The target was a zinc ribbon domain-containing protein from Nocardioides: MTDREVWAEAAYKILGGVAGNYHAVVEYSQLGDEIQALSGVTTTRPVRSWIGSTLELVADRCVTEGIPPLTALVVRKDTGMVGETYDVVLTAIGADLIPDVMQREKHAAQSRLQCYQWANAEGLPPDGGRAALAPRLAASTARHAKLNPAPAKVCPKCNMALLPTGVCDSCY

The starting design was a 68-residue minibinder: QRTLLEELGPTDEDLIVFAFFLEEEYGINFDGRTSAEVIELLRRRLRAPNISPEFRRIARDFFSLFRQ

Predicted structure:
Amino acid sequence: MTDREVWAEAAYKILGGVAGNYHAVVEYSQLGDEIQALSGVTTTRPVRSWIGSTLELVADRCVTEGIPPLTALVVRKDTGMVGETYDVVLTAIGADLIPDVMQREKHAAQSRLQCYQWANAEGLPPDGGRAALAPRLAASTARHAKLNPAPAKVCPKCNMALLPTGVCDSCY
Amino acid sequence: QRTLLEELGPTDEDLIVFAFFLEEEYGINFDGRTSAEVIELLRRRLRAPNISPEFRRIARDFFSLFRQ
């Protein structure tokens, strides 16, 4: 087996474990470290130089096995969102690439939900759960939102707070 | 006079995460917009001098988590 194949086997196992916890994700650098630790096959190359090709094998395997794309569980540390490496999922399922950052994360969040459902994740609600965008950061900020009530007056189209004049400045 | 946008100094990526927070916690709908459009929409809102007190507080509280 090649190093890439050994790493993809380790990645698959690690990500299967991550799928077992509702809204759990793993960062690219953390995954790279865990792959090397689990497989015993190490490299001096930066993670960014090999993780994408490794995750391509994982995405292809998920399609072949008919399971949700475990690759969606891997996020950037700085944004909590999937990176451009998520393209391996879209390519594997024959979908168009999604260059827009928000739309790509929305697609990935649905894929993550499917992973948690497939794994019967700990903490998954009985109704099947809901997709969460940038879940690591969203969880930390959700507690503050409970202490800050929604605006009293909102636009019926976009749900943004209206200006004092009643004009919505959020719709184009 | 200093705008809320100038006070908070968010990056484009900060604003994307803020948009997700607004969608999830407050049901604000950004569907049909690109990331660039949402970024500009939020910058315009944070630049406005007449933001509701509730939205001002929500924004200040959210961005305080990134300014520690």

The site ran from a hydrophobic patch around target M81, M102 and L133, along a helix bearing T141 and H144, to a loop containing M160. The binder set I16 and F20 of its second helix against the patch. Its third helix reached both target M102 and the loop, and its fourth lay beside the target helix. All structures and effects described here are predictions from a model, untested by experiment. Each variant was built from the best design so far, the incumbent, and compared with it.

The first variant was L41→Y/R45→L. Binder L41 had rested on target S170, while R45 had packed against M160, formed a salt bridge with D169 and hydrogen-bonded to A161 and S170. Predicted binding was unchanged, and the start remained the incumbent. Y41 met target D169 and L45 only grazed L163, suggesting that the arginine network was dispensable or that tyrosine compensated for it.

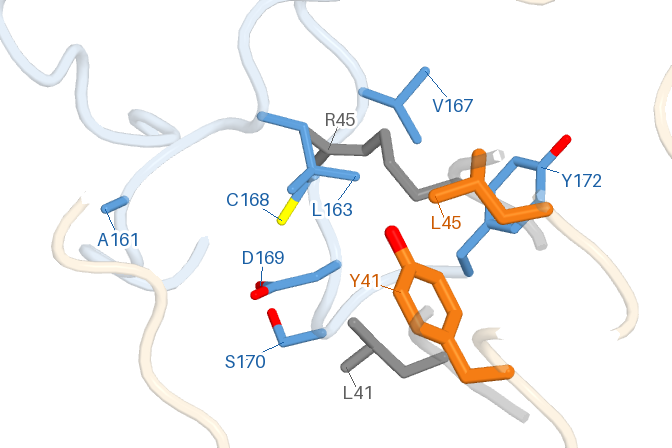
L41→Y/R45→L near target A161, L163, D169 and S170, with old side chains gray, new ones orange and target residues blue. Here and below, any dashes link polar atoms that lie close in one sampled model; the description keeps to bonds found in a majority of the models.

In E37→L/F62→Y, the glutamate had made no lasting contact, and the phenylalanine had lain against target T141. The calculation showed no preference. L37 stayed out of the interface and Y62 retained T141, so there seemed to be room for a hydroxyl group.

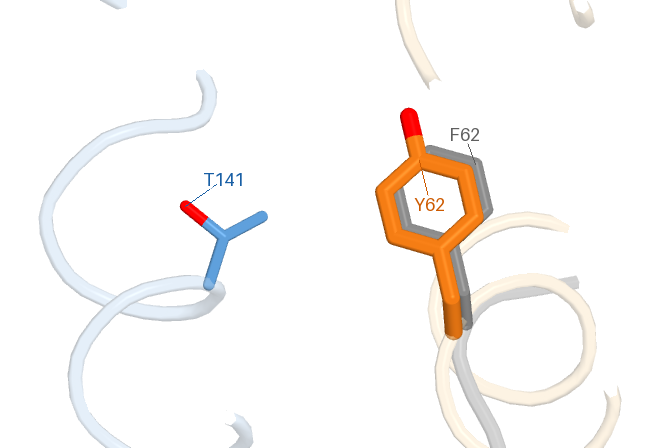
F62→Y beside target T141.

V38→M/F62→S altered residues that had touched target M102 and T141, respectively. The pair was disfavored by the calculation, which yielded no reliable binding geometry. Methionine may have crowded M102, or serine may have removed useful nonpolar surface.

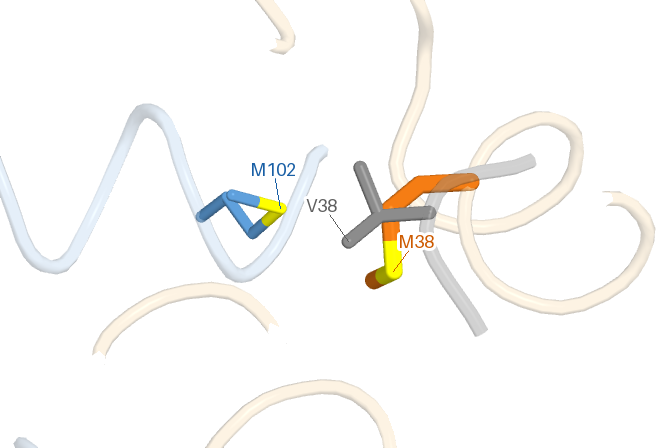
V38→M beside target M102.

F21→I/I58→T put smaller side chains where the originals had met target T141 and P151. Predicted binding held level. I21 still reached T141, whereas T58 lost steady contact with the target, which implied that packing from position 58 was not essential here.

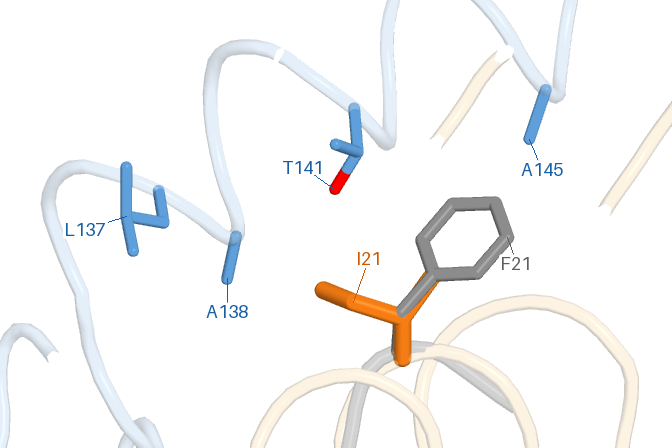
F21→I among target L137, A138, T141 and A145.

Next came Y26→I/V38→D. The tyrosine had covered target A145 and A150 and hydrogen-bonded to the N148 backbone, and the valine had touched M102. Predicted binding was reduced, and the binder could not be placed with confidence. A carboxylate beside methionine would plausibly be costly to desolvate, but loss of the tyrosine could also have been responsible.

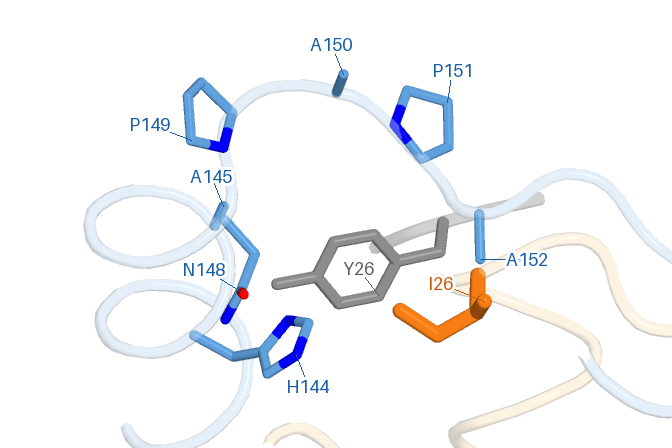
Y26→I near target A145, N148 and A150.

F20→M/T34→E replaced a ring lodged among target M81, M102, E105 and L133, and a loop residue that skimmed D100. The variant was neither favored nor disfavored by the calculation. M20 kept those partners except M102, and E34 remained peripheral. A flexible hydrophobic chain could apparently stand in for the ring.

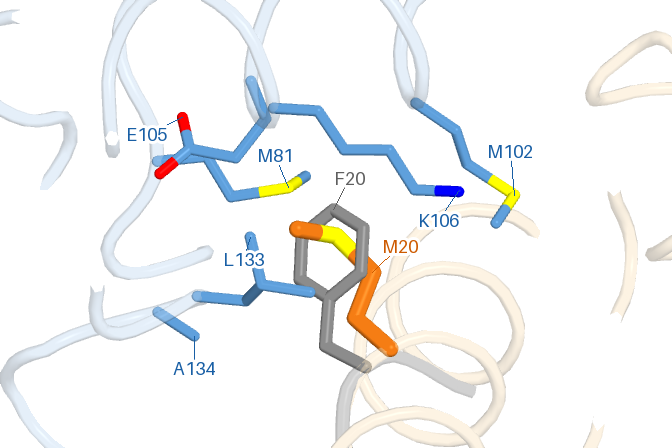
F20→M among target M81, M102, E105 and L133.

G27→S/S35→Y involved two hydrogen-bonding positions. The glycine backbone had bonded to target N159, while S35 had bonded to D100 and the backbone of V101 and M102. The calculation disfavored the variant and left its docking uncertain. Tyrosine probably could not reproduce the close polar fit of serine, although the loop may also have needed the flexibility of glycine.

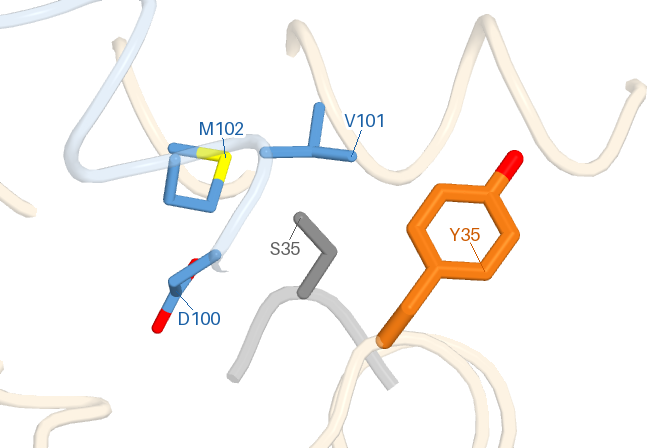
S35→Y beside target D100, V101 and M102.

The single replacement F21→V removed the ring lying on target T141. It left predicted binding essentially unchanged. Valine preserved that contact, as isoleucine had, so a modest nonpolar group appeared sufficient in this background.

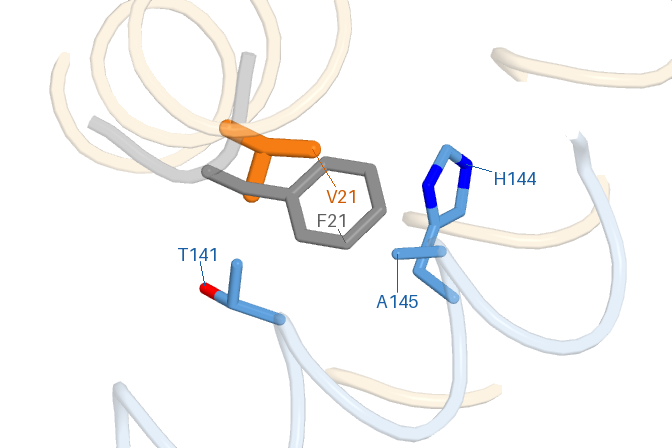
F21→V near target T141, H144 and A145.

In F20→Y/D31→H, the phenylalanine had occupied the hydrophobic patch and the aspartate had brushed target K106. Predicted binding fell, with no dependable model of the complex. Since methionine had been tolerated at position 20, burial of a hydroxyl was a plausible cause, though not separable from the effect of H31.

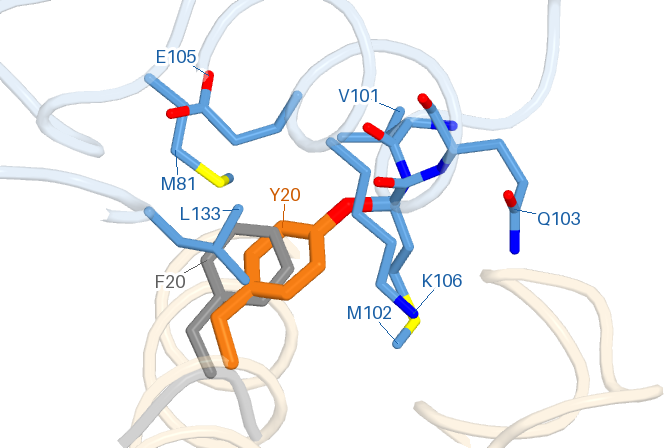
F20→Y among target M81, M102, E105, K106 and L133.

E13→G/F21→H changed two residues of the second helix. E13 had touched target T79 and formed a salt bridge with R76, but also lay near the like charge of D78; F21 had rested on T141. Predicted binding improved, and this variant became the incumbent. The binder shifted, with G13 only grazing target T79 and M81, and H21 grazing T141. Relief of repulsion from D78 may have outweighed the lost salt bridge, though neither replacement was tested alone.

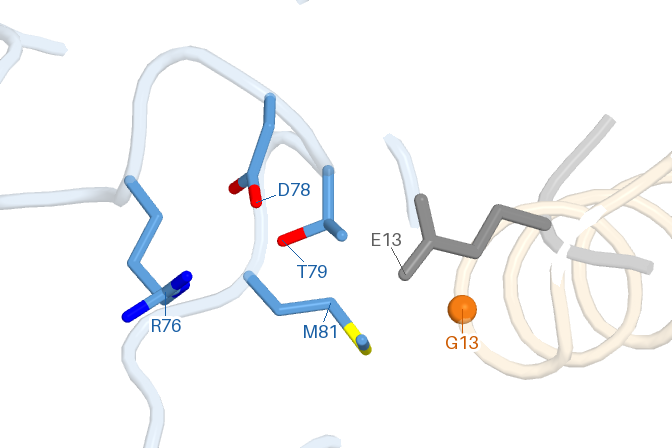
E13→G near target R76, D78, T79 and M81.

H21→F/I28→V reversed one of those replacements and shortened a loop residue. H21 had scarcely reached target T141, and I28 by now had no steady partner. The calculation favored the pair, and both were carried forward with G13. The binder moved again, bringing F21 onto target T141, V28 and F30 onto M160, and N29 into a backbone hydrogen bond with N159. Better nonpolar packing at either location could account for the gain.

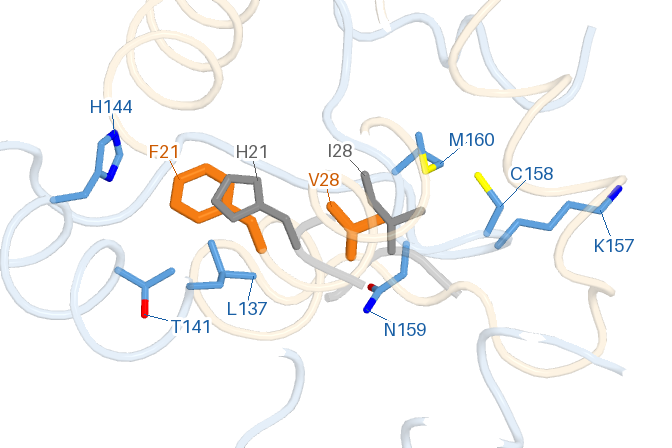
H21→F/I28→V with target T141, H144, N159 and M160.

V38→W/F66→D replaced the valine on target M102 and a phenylalanine that now lay on T79. Predicted binding was greatly reduced. In a shifted complex, W38 found no stable contact and binder L65 left target H144, although D66 gained a salt bridge to R136. The indole may have been too large for the valine's place, and the ion pair may have been a poor exchange for aromatic packing.

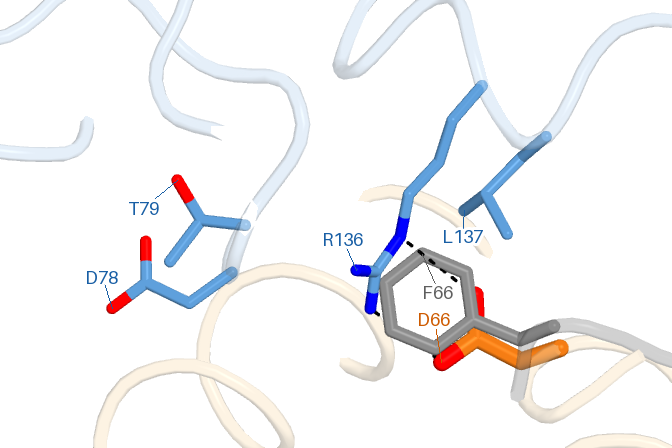
F66→D near target T79, R136 and L137.

G13→N added a side chain where glycine had made only glancing contact with target T79 and M81. This was disfavored by the calculation. N13 settled against T79, but binder V17 lost that residue and binder N29 lost its hydrogen bond to target N159. Because asparagine is neutral, size as well as charge seemed to matter at position 13.

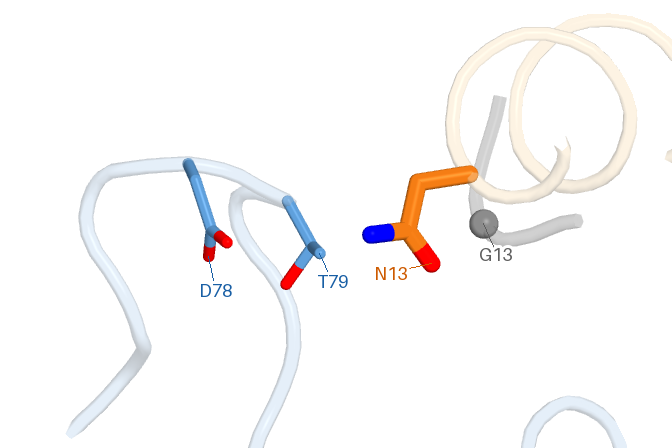
G13→N beside target D78 and T79.

With F21→N, a small amide took the place of the ring on target T141. Predicted binding declined. N21 made no persistent contact, and gains elsewhere, including binder F55 on target M160, did not compensate. Asparagine presumably lacked the packing surface offered by rings or branched hydrocarbons.

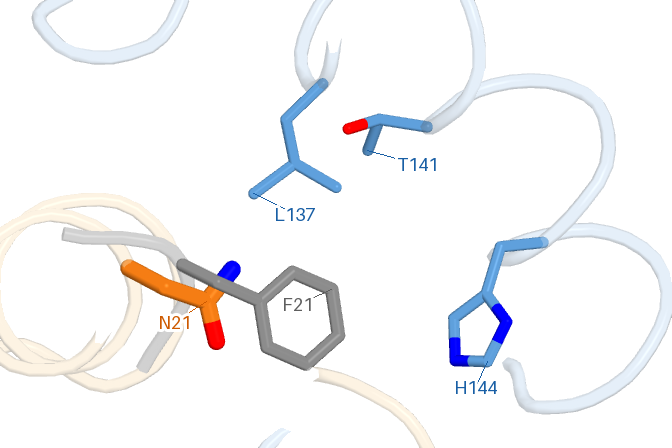
F21→N near target L137, T141 and H144.

D14→E lengthened an acidic residue that had lightly touched target D78. Predicted binding improved, and E14 joined G13 and V28 in the incumbent. The glutamate had no steady target contact. Elsewhere, binder F55 replaced F30 against target M160, and binder N29 released N159. The longer chain may have carried its charge away from D78, but the contacts gave no clear explanation.

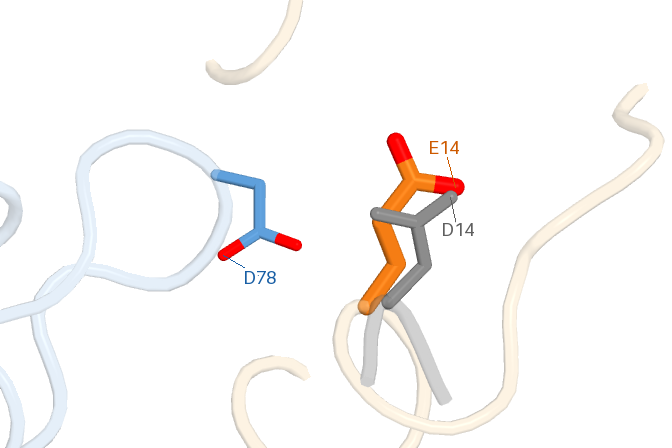
D14→E beside target D78.

Before F21→H/I58→V, the phenylalanine had spanned target T141 and H144, and the isoleucine had touched H144 and P151, its backbone hydrogen-bonded to H144. Predicted binding was about the same, so the incumbent stood. H21 retained T141, V58 disengaged, and binder D61 gained a hydrogen bond to target H144, which perhaps offset the loss.

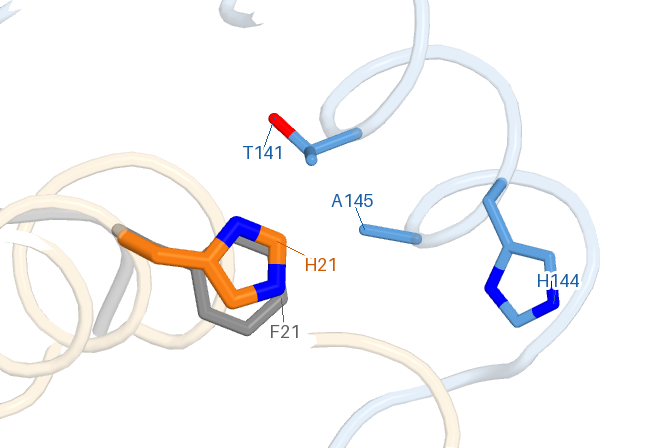
F21→H near target T141, H144 and A145.

V17→I/I58→L made two conservative changes. V17 had nestled among target T79, M81, A134 and L137, and I58 against H144 and P151. The calculation disfavored the combination. I17 kept only M81, while L58 moved to target N148. As position 58 had lost its contacts before without evident penalty, a tight fit around position 17 was the likelier, though unproven, cause.

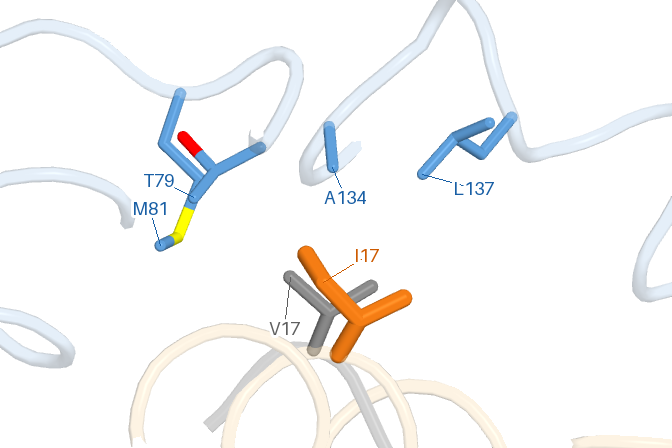
V17→I among target T79, M81, A134 and L137.

S35→H/F62→N exchanged the serine hydrogen-bonded to target D100, V101 and M102, and a phenylalanine now only just touching H144. Predicted binding dropped sharply, and no trustworthy arrangement of the complex emerged. Histidine probably disrupted the serine's compact network, although asparagine might also have destabilized the binder's fourth helix.

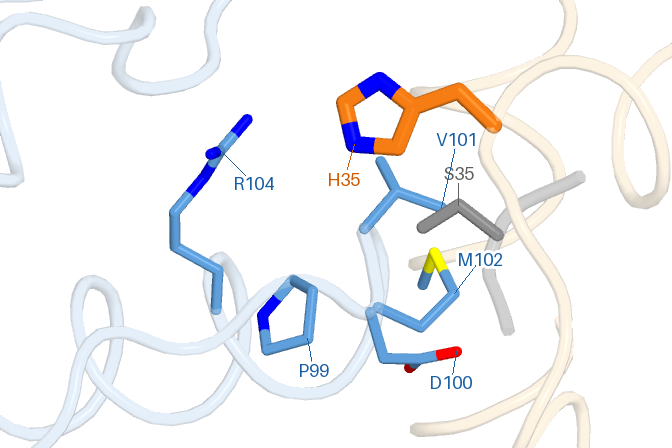
S35→H beside target D100, V101 and M102.

The best design of the series, strongly favored over the start by the calculation, carried E13→G/D14→E/I28→V: QRTLLEELGPTDGELIVFAFFLEEEYGVNFDGRTSAEVIELLRRRLRAPNISPEFRRIARDFFSLFRQ

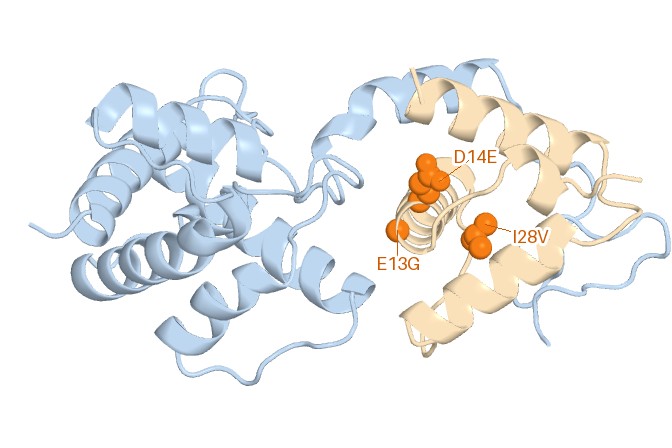
The whole final complex, with the target pale blue, the binder pale orange and side chains that differ from the start as orange spheres.

The predictions favored a binder that covered the target's M81 and M102 patch with nonpolar side chains at I16, V17, F20 and V38, and set the small, polar S35 against target D100 and the adjoining backbone. Methionine was tolerated at position 20. Variants with isoleucine at 17, tyrosine at 20, a ring at 35, a larger or charged residue at 38, or a small polar residue at 62 were disfavored, though each included a second replacement.

Along the target helix, the calculation preferred a ring or branched hydrocarbon at binder position 21 to asparagine, with Y26 reaching target N148 and A150 nearby. Binder L22, V28, R45 and F55 surrounded target M160, although the arginine had been replaceable in one pairing. Near target D78, the favored combination was glycine at binder position 13 and glutamate at 14, suggesting that both bulk and closely held negative charge were best avoided there.